# Reshaping a minibinder against the BON domain of DR_0888

A glycine in the middle of a helix, with no side chain to cover the backbone, marked the binding site on the BON domain of DR_0888, an uncharacterized protein from Deinococcus radiodurans. Polar and hydrophobic residues surrounded it, and neighboring loops completed the surface.

Target sequence: FGKSTADRVKDAFKANPVLAPLGLEVQESRGTVKVTGEVARQSQIGLINAVAGGINGVKNIDVSGVTVLQ

Starting design, a helical minibinder of 76 residues: MTEEQKKIFEKIYEEVKQENKKLGIDVKKMNEAVMGPGLDKQYDIFLKVADKHGVKEEDIQLFFSALLVRLMEEAK

Backbone model:
Amino acid sequence: FGKSTADRVKDAFKANPVLAPLGLEVQESRGTVKVTGEVARQSQIGLINAVAGGINGVKNIDVSGVTVLQ
Amino acid sequence: MTEEQKKIFEKIYEEVKQENKKLGIDVKKMNEAVMGPGLDKQYDIFLKVADKHGVKEEDIQLFFSALLVRLMEEAK
């Protein structure tokens, strides 16, 4: 069967050269994708939202678990 | 986004495009070659434009992520 929504989001992160090194964790429930981990800069939060939001099945994105290390 | 936010966003998008043009930034060439530094430059431009239009701090990531979607579509 096909990949889960969380797996598709994680794969999209791995395909992005900025996000791939970050090792972000992804969980999904009823269309809400929760991302946890660390980013180096605030602009990368926007990139997470843009990439995950383009994945079918994602209704909402929760980045409250992402810490900006700067 | 509300309908009001969508109207504000379209103004921000157009102004960011004009700033990119003024600065000689071609997003079609940037997305692959300058993603990291280019991302931060777009964020700085966006913050100035969004501030002019009264975007609240709590809405910054909503507006910036929408901007990135549009810029990435242009870069294809």

All structures and binding outcomes here were predicted by computer rather than measured. Each candidate was made from the best design so far, the incumbent, and compared with it.

Initially, the binder's third helix met the target around Arg41 and Ser43, its fourth lay across target Gly46 and Ala50, and its second reached target Val18.

## Candidate 1

The first candidate combined Val34Ile, Glu58Lys, Gln61Met and Val69Ala. Binder Gln61 had rested on target Ile45 and hydrogen-bonded to the Gly46 backbone, while Val69 had touched target Ala50. The other two had no stable contacts. Against the starting design, the candidate was predicted to win on binding, and it became the incumbent.

Met61 lay against target Gln42 and Ile45, Ala69 only grazed target Ala50, and Ile34 and Lys58 stayed unengaged. Binder Ser65 gained hydrogen bonds to target Asn49 and the Gly46 backbone, while binder Leu68 lost target Ala50. Methionine's flexible, nonpolar chain may have suited its neighbors, but no change was tested alone.

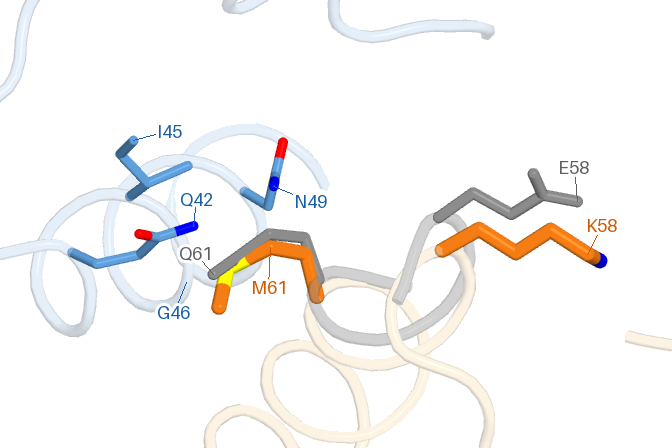
Gln61Met and Glu58Lys with target Gln42, Ile45, Gly46 and Asn49, showing old side chains in gray, new ones in orange and target residues in blue. The close-ups each come from a single predicted structure, whose polar contacts are dashed; some don't hold up in repeat predictions, and the text doesn't count them.

## Candidate 2

Consider Tyr43Ala, Met61Trp, Ser65Trp and Ala69Val. Binder Tyr43 had touched target Ser43, while Met61, Ser65 and Ala69 had lined the target helix from Gln42 to Ala50. Relative to the incumbent, predicted affinity was sharply lowered.

No reliable binding arrangement emerged. Two tryptophans may have crowded the target helix, and removing the tyrosine ring may have cost packing.

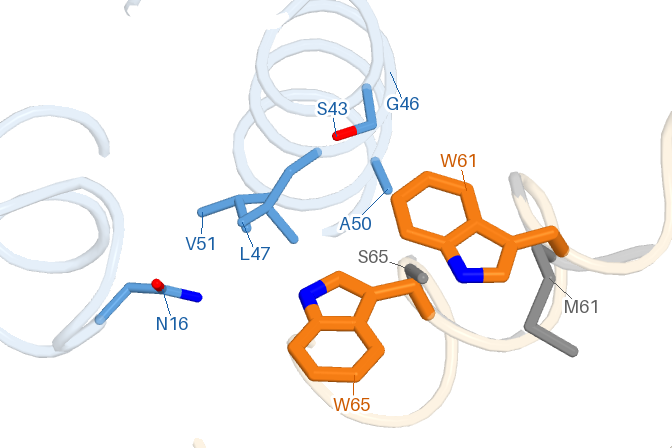
Ser65Trp and Met61Trp, with the old binder overlaid on the new pose, near target residues including Ser43, Gly46, Leu47 and Ala50.

## Candidate 3

Next came Asn31Gln, Asp40Tyr and Tyr43Thr. Binder Asp40 had formed a salt bridge with target Arg41 and a hydrogen bond with target Ser43, which Tyr43 also touched. Asn31 had no lasting partner. In simulations of the complex, this variant was predicted to bind far less favorably than the incumbent.

Its placement was uncertain. Losing the negative charge opposite the arginine was a plausible cause, though inseparable from the other changes.

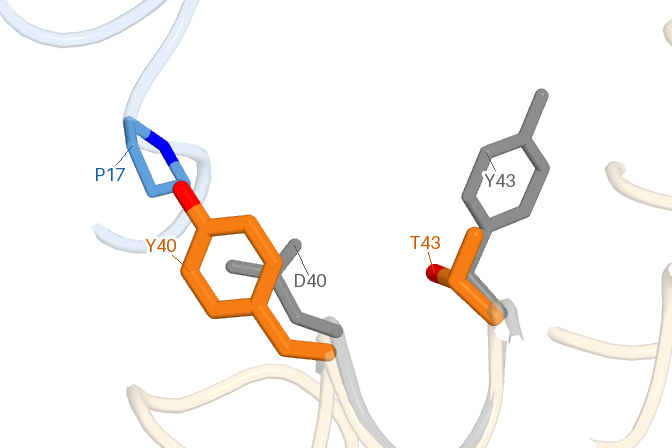
Asp40Tyr and Tyr43Thr, with the old binder overlaid on the new pose and target Pro17 drawn.

## Candidate 4

Leu39Ser changed a residue in the binder's third helix that had nestled against target Ser43, Gln44 and Leu47. For this change, predicted binding was much lower, and the incumbent stayed.

The model could not place the binder with confidence. Small, polar serine probably could not replace the nonpolar surface that leucine had offered.

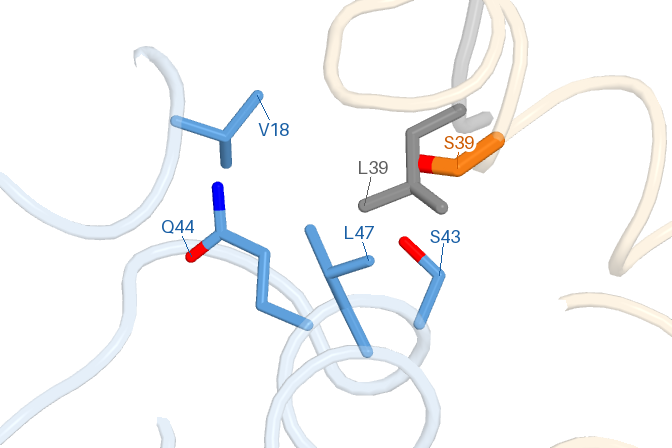
Leu39Ser with target Val18, Ser43, Gln44 and Leu47.

## Candidate 5

This candidate joined Leu39Val, Leu68Met and Ala69Arg. Both binder leucines had touched target Leu47, Leu68 had also covered target Gly46, and Ala69 had brushed target Ala50. The model estimated that the changes greatly diminished binding.

No dependable contacts could be read. Valine is hydrophobic but shorter than leucine, so reach may have mattered at position 39, although either accompanying change could also have hurt.

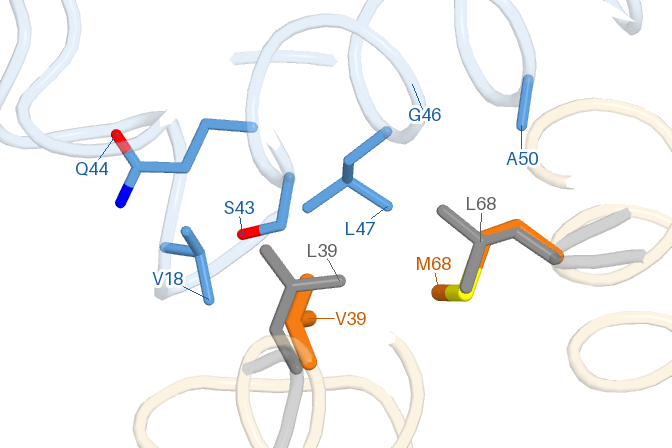
Leu39Val and Leu68Met with target residues including Ser43, Gln44, Gly46 and Leu47.

## Candidate 6

Tyr43Asn put a small amide in place of the binder ring that had leaned on target Ser43. Against the incumbent, it was predicted to lose heavily on binding.

The complex had no trustworthy geometry. Because this change came alone, it suggested that the tyrosine mattered more than its modest contact implied, perhaps by supplying a broad, rigid surface.

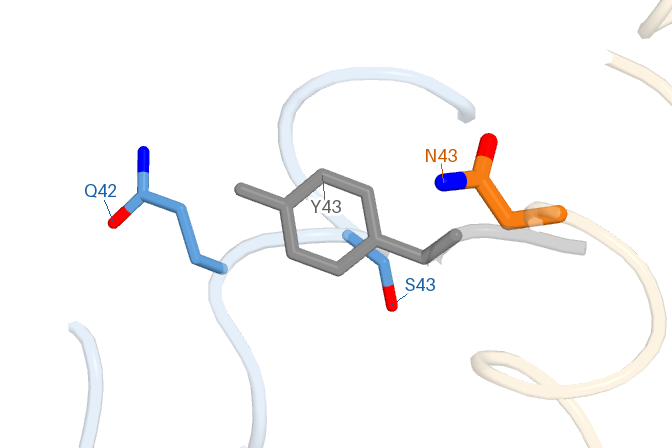
Tyr43Asn with target Gln42 and Ser43.

## Candidate 7

Glu74Asp shortened an acidic side chain in the binder's fourth helix that had no regular contact with the target. Predicted affinity was raised, and this candidate became the incumbent.

Asp74 kept the charge and likewise did not engage the target, so the contacts did not explain the gain.

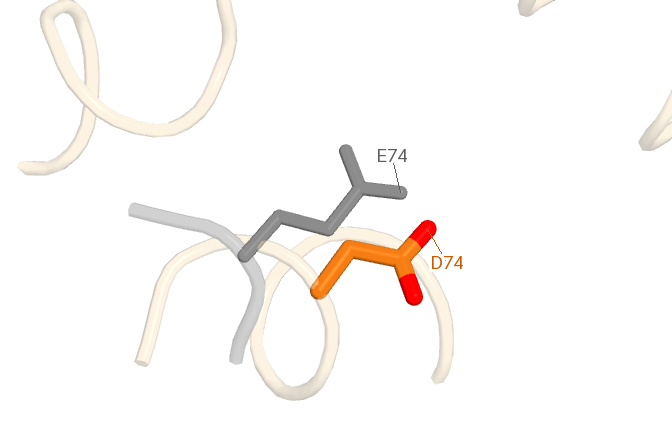
Glu74Asp, with no target residue close enough to draw.

## Candidate 8

Ile34Phe, Phe64Gln and Ser65Lys came together. Binder Ile34 had skimmed target Leu47, Phe64 had covered target Ser43 and Gly46, and Ser65 had hydrogen-bonded to target Asn49. In simulations, the variant's computed binding was much less favorable than the incumbent's.

No convincing pose was found. A flat ring can lie close against the backbone at a glycine, and glutamine may have filled that role poorly. The larger residues at binder positions 34 and 65 could also have interfered.

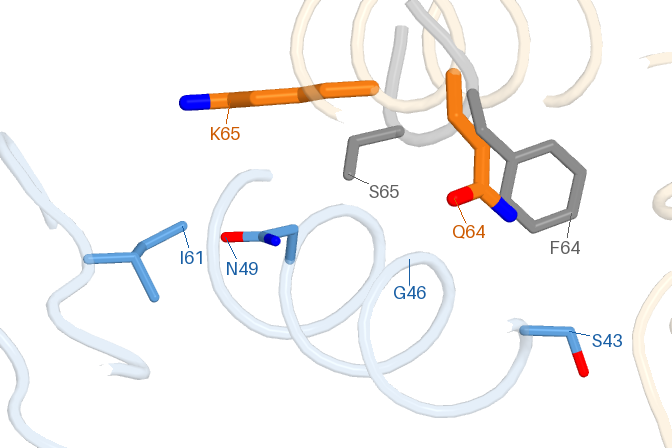
Ser65Lys and Phe64Gln with target Ser43, Gly46, Asn49 and Ile61.

## Candidate 9

Glu15Asp, Ile25Leu and Lys29Glu altered the binder's first helix, a loop and its second helix, respectively. None of the old residues had consistently touched the target. For this set, computed binding was much higher, and all three changes were carried forward.

The new residues made no stable contacts either, leaving the result unexplained by the interface. Effects on the binder's fold or its more negative charge were possibilities.

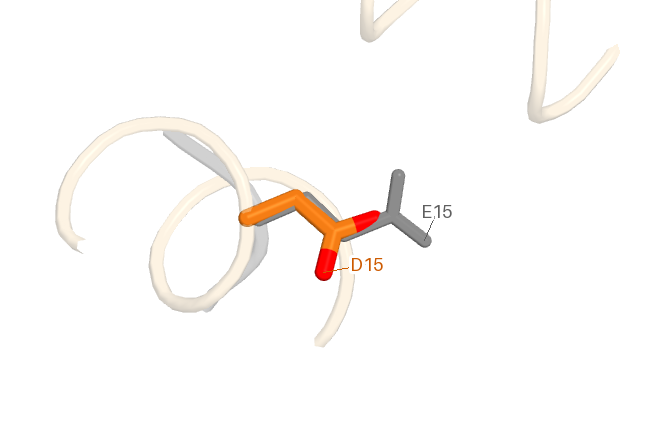
Glu15Asp, with no target residue near enough to show.

## Candidate 10

This candidate carried Met35Tyr, Tyr43Leu, Met61Asp and Met72Leu. Binder Met35 had grazed the target loop from Asn16 to Val18. Tyr43 had touched target Gln42 and Ser43, Met61 target Gln42 and Ile45, and Met72 target Ala50. The model estimated that binding was severely diminished.

The pose was unresolved. Losing Tyr43 might have sufficed, as in candidate 6, and a charged aspartate beside hydrophobic target Ile45 may have added a penalty.

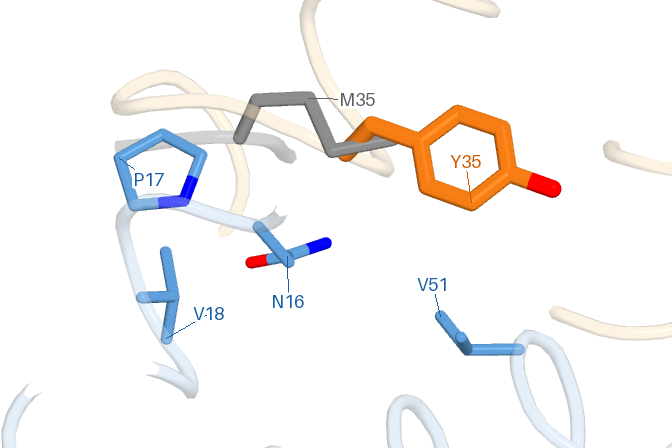
Met35Tyr with target Asn16, Pro17, Val18 and Val51.

## Candidate 11

Gly36Tyr, Ser65Lys, Leu68Asn and Met72Phe followed. Gly36, in a binder loop, had lightly touched target Val18. Along the fourth helix, Ser65 had bonded to target Asn49, Leu68 had covered target Gly46 and Leu47, and Met72 had met target Ala50. Against the incumbent, the candidate was expected to lose by a wide margin.

Its contacts could not be assigned reliably. Ser65Lys had also appeared in candidate 8, but never alone, and making position 68 polar or adding bulky rings could have been equally costly.

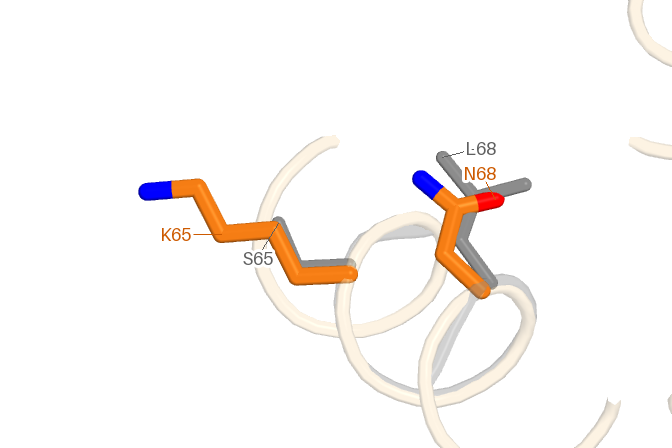
Ser65Lys and Leu68Asn, with the old binder overlaid on the new pose and no target residue close enough to draw.

## Candidate 12

Consider Met35Gln, in the binder's second helix, where methionine had only brushed target Asn16, Pro17 and Val18. Predicted affinity was slightly raised, enough to make this the incumbent.

Gln35 formed a hydrogen bond with target Asn16. Similar in length to methionine but tipped with an amide, it probably exchanged loose contact for a defined polar pairing.

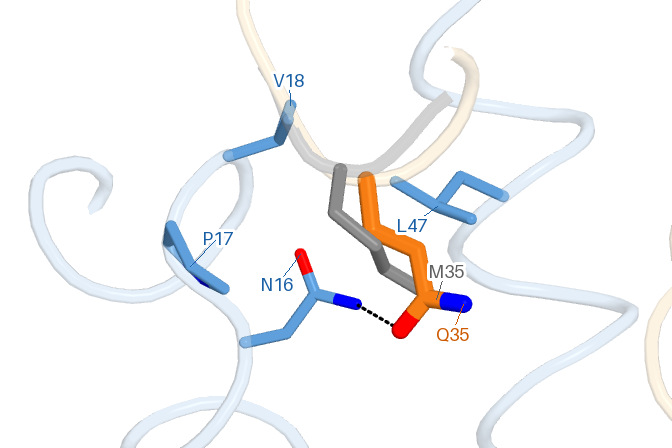
Met35Gln with target Asn16, Pro17, Val18 and Leu47.

## Candidate 13

Gln35Met, Met61Gln and Asp74Glu restored three starting residues. Binder Gln35 had bonded to target Asn16, Met61 had rested on target Gln42 and Ile45, and Asp74 had no partner. In simulations, this variant was predicted to bind less favorably than the incumbent.

Met35 touched target Pro17, while Gln61 touched target Ile45 and hydrogen-bonded to the backbone of Gln42 and Gly46. Binder Ser65 traded its bond to target Asn49 for packing against Gly46 and Ala50, and binder Met72 lost its contact. The new hydrogen bonds apparently did not offset the losses, although no single reversal could be blamed.

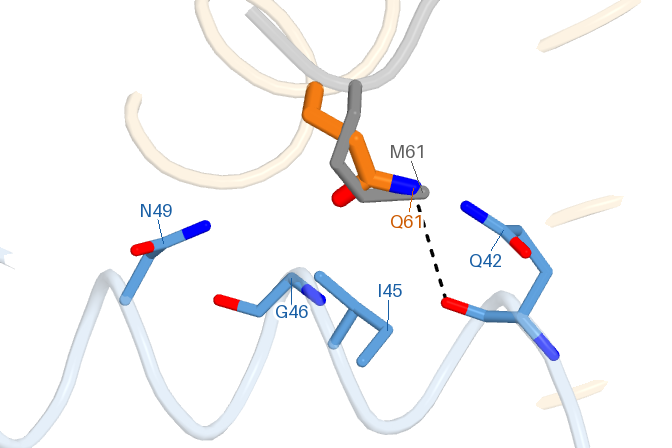
Met61Gln with target Gln42, Ile45, Gly46 and Asn49.

## Candidate 14

Here the changes were Asp15Glu, Val16Ile, Ile34Val and Gln35Met. Binder Asp15 and Val16 had lacked stable contacts, Ile34 had grazed target Val18 and Leu47, and Gln35 had bonded to target Asn16. For this combination, modelled binding was far lower.

Met35 settled against target Leu47 and Val51, Val34 skimmed target Leu47, and Glu15 and Ile16 remained unengaged. Binder Leu68 gained target Ala50, while Asp40 lost its packing against target Arg41. Since methionine versus glutamine at position 35 had mattered only slightly, the other changes probably contributed.

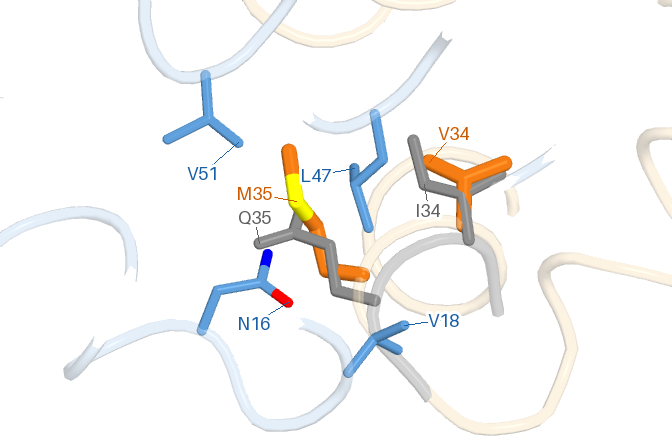
Gln35Met and Ile34Val with target Asn16, Val18, Leu47 and Val51.

## Candidate 15

Leu39Phe placed an aromatic ring where the binder's leucine had met target Ser43, Gln44 and Leu47. The model estimated that this greatly diminished binding.

No credible arrangement resulted. Taken with the serine and valine variants, this suggested that the position required leucine's size and shape as well as its hydrophobicity.

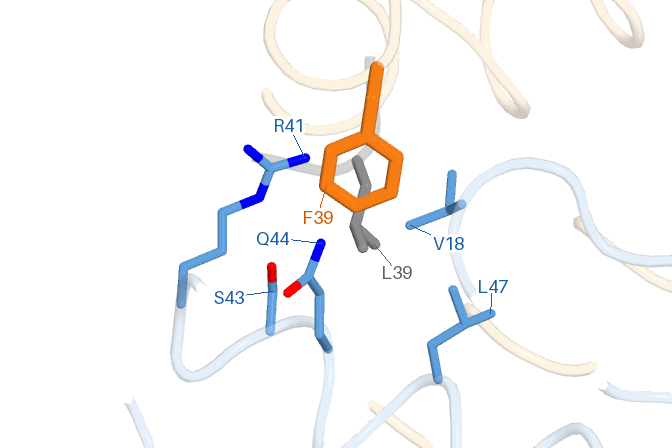
Leu39Phe with target Val18, Arg41, Ser43, Gln44 and Leu47.

## The final design and what the predictions favored

Candidate 12 was the best overall, with far better predicted binding than the start. It carried Glu15Asp, Ile25Leu, Lys29Glu, Val34Ile, Met35Gln, Glu58Lys, Gln61Met, Val69Ala and Glu74Asp.

Final sequence: MTEEQKKIFEKIYEDVKQENKKLGLDVKEMNEAIQGPGLDKQYDIFLKVADKHGVKEKDIMLFFSALLARLMEDAK

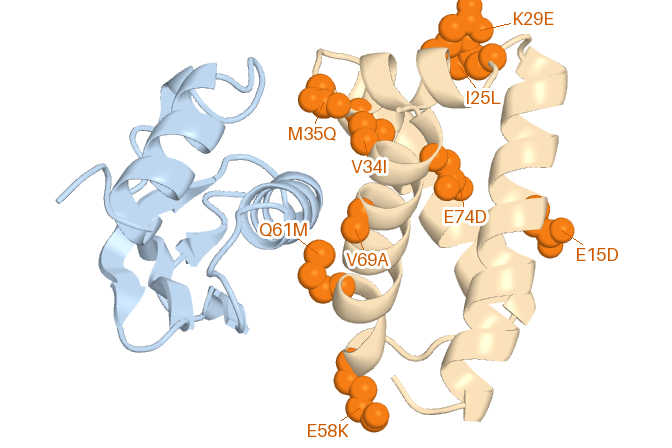
The final complex, with the target in pale blue, the binder in pale orange and side chains that differ from the start as orange spheres.

On the binder's third helix, the predictions favored leucine at 39 against target Ser43, Gln44 and Leu47, tyrosine at 43 against target Ser43, and an acid at 40 facing target Arg41. Single changes supported the first two, as well as a slight preference for glutamine at 35, on the second helix, beside target Asn16.

On the fourth helix, they favored nonpolar Met61, Phe64, Leu68 and Met72 along the target helix, with small, polar Ser65 bonding to target Asn49, although this evidence came from combined changes. Positions outside the interface also deserved attention, since Asp74 and the trio of Asp15, Leu25 and Glu29 improved predicted binding.

The changes to avoid, by these predictions, were shrinking or enlarging binder Leu39 and replacing Tyr43, and, less certainly, removing the charge at 40, adding bulk at 65, or making 61, 64 or 68 polar.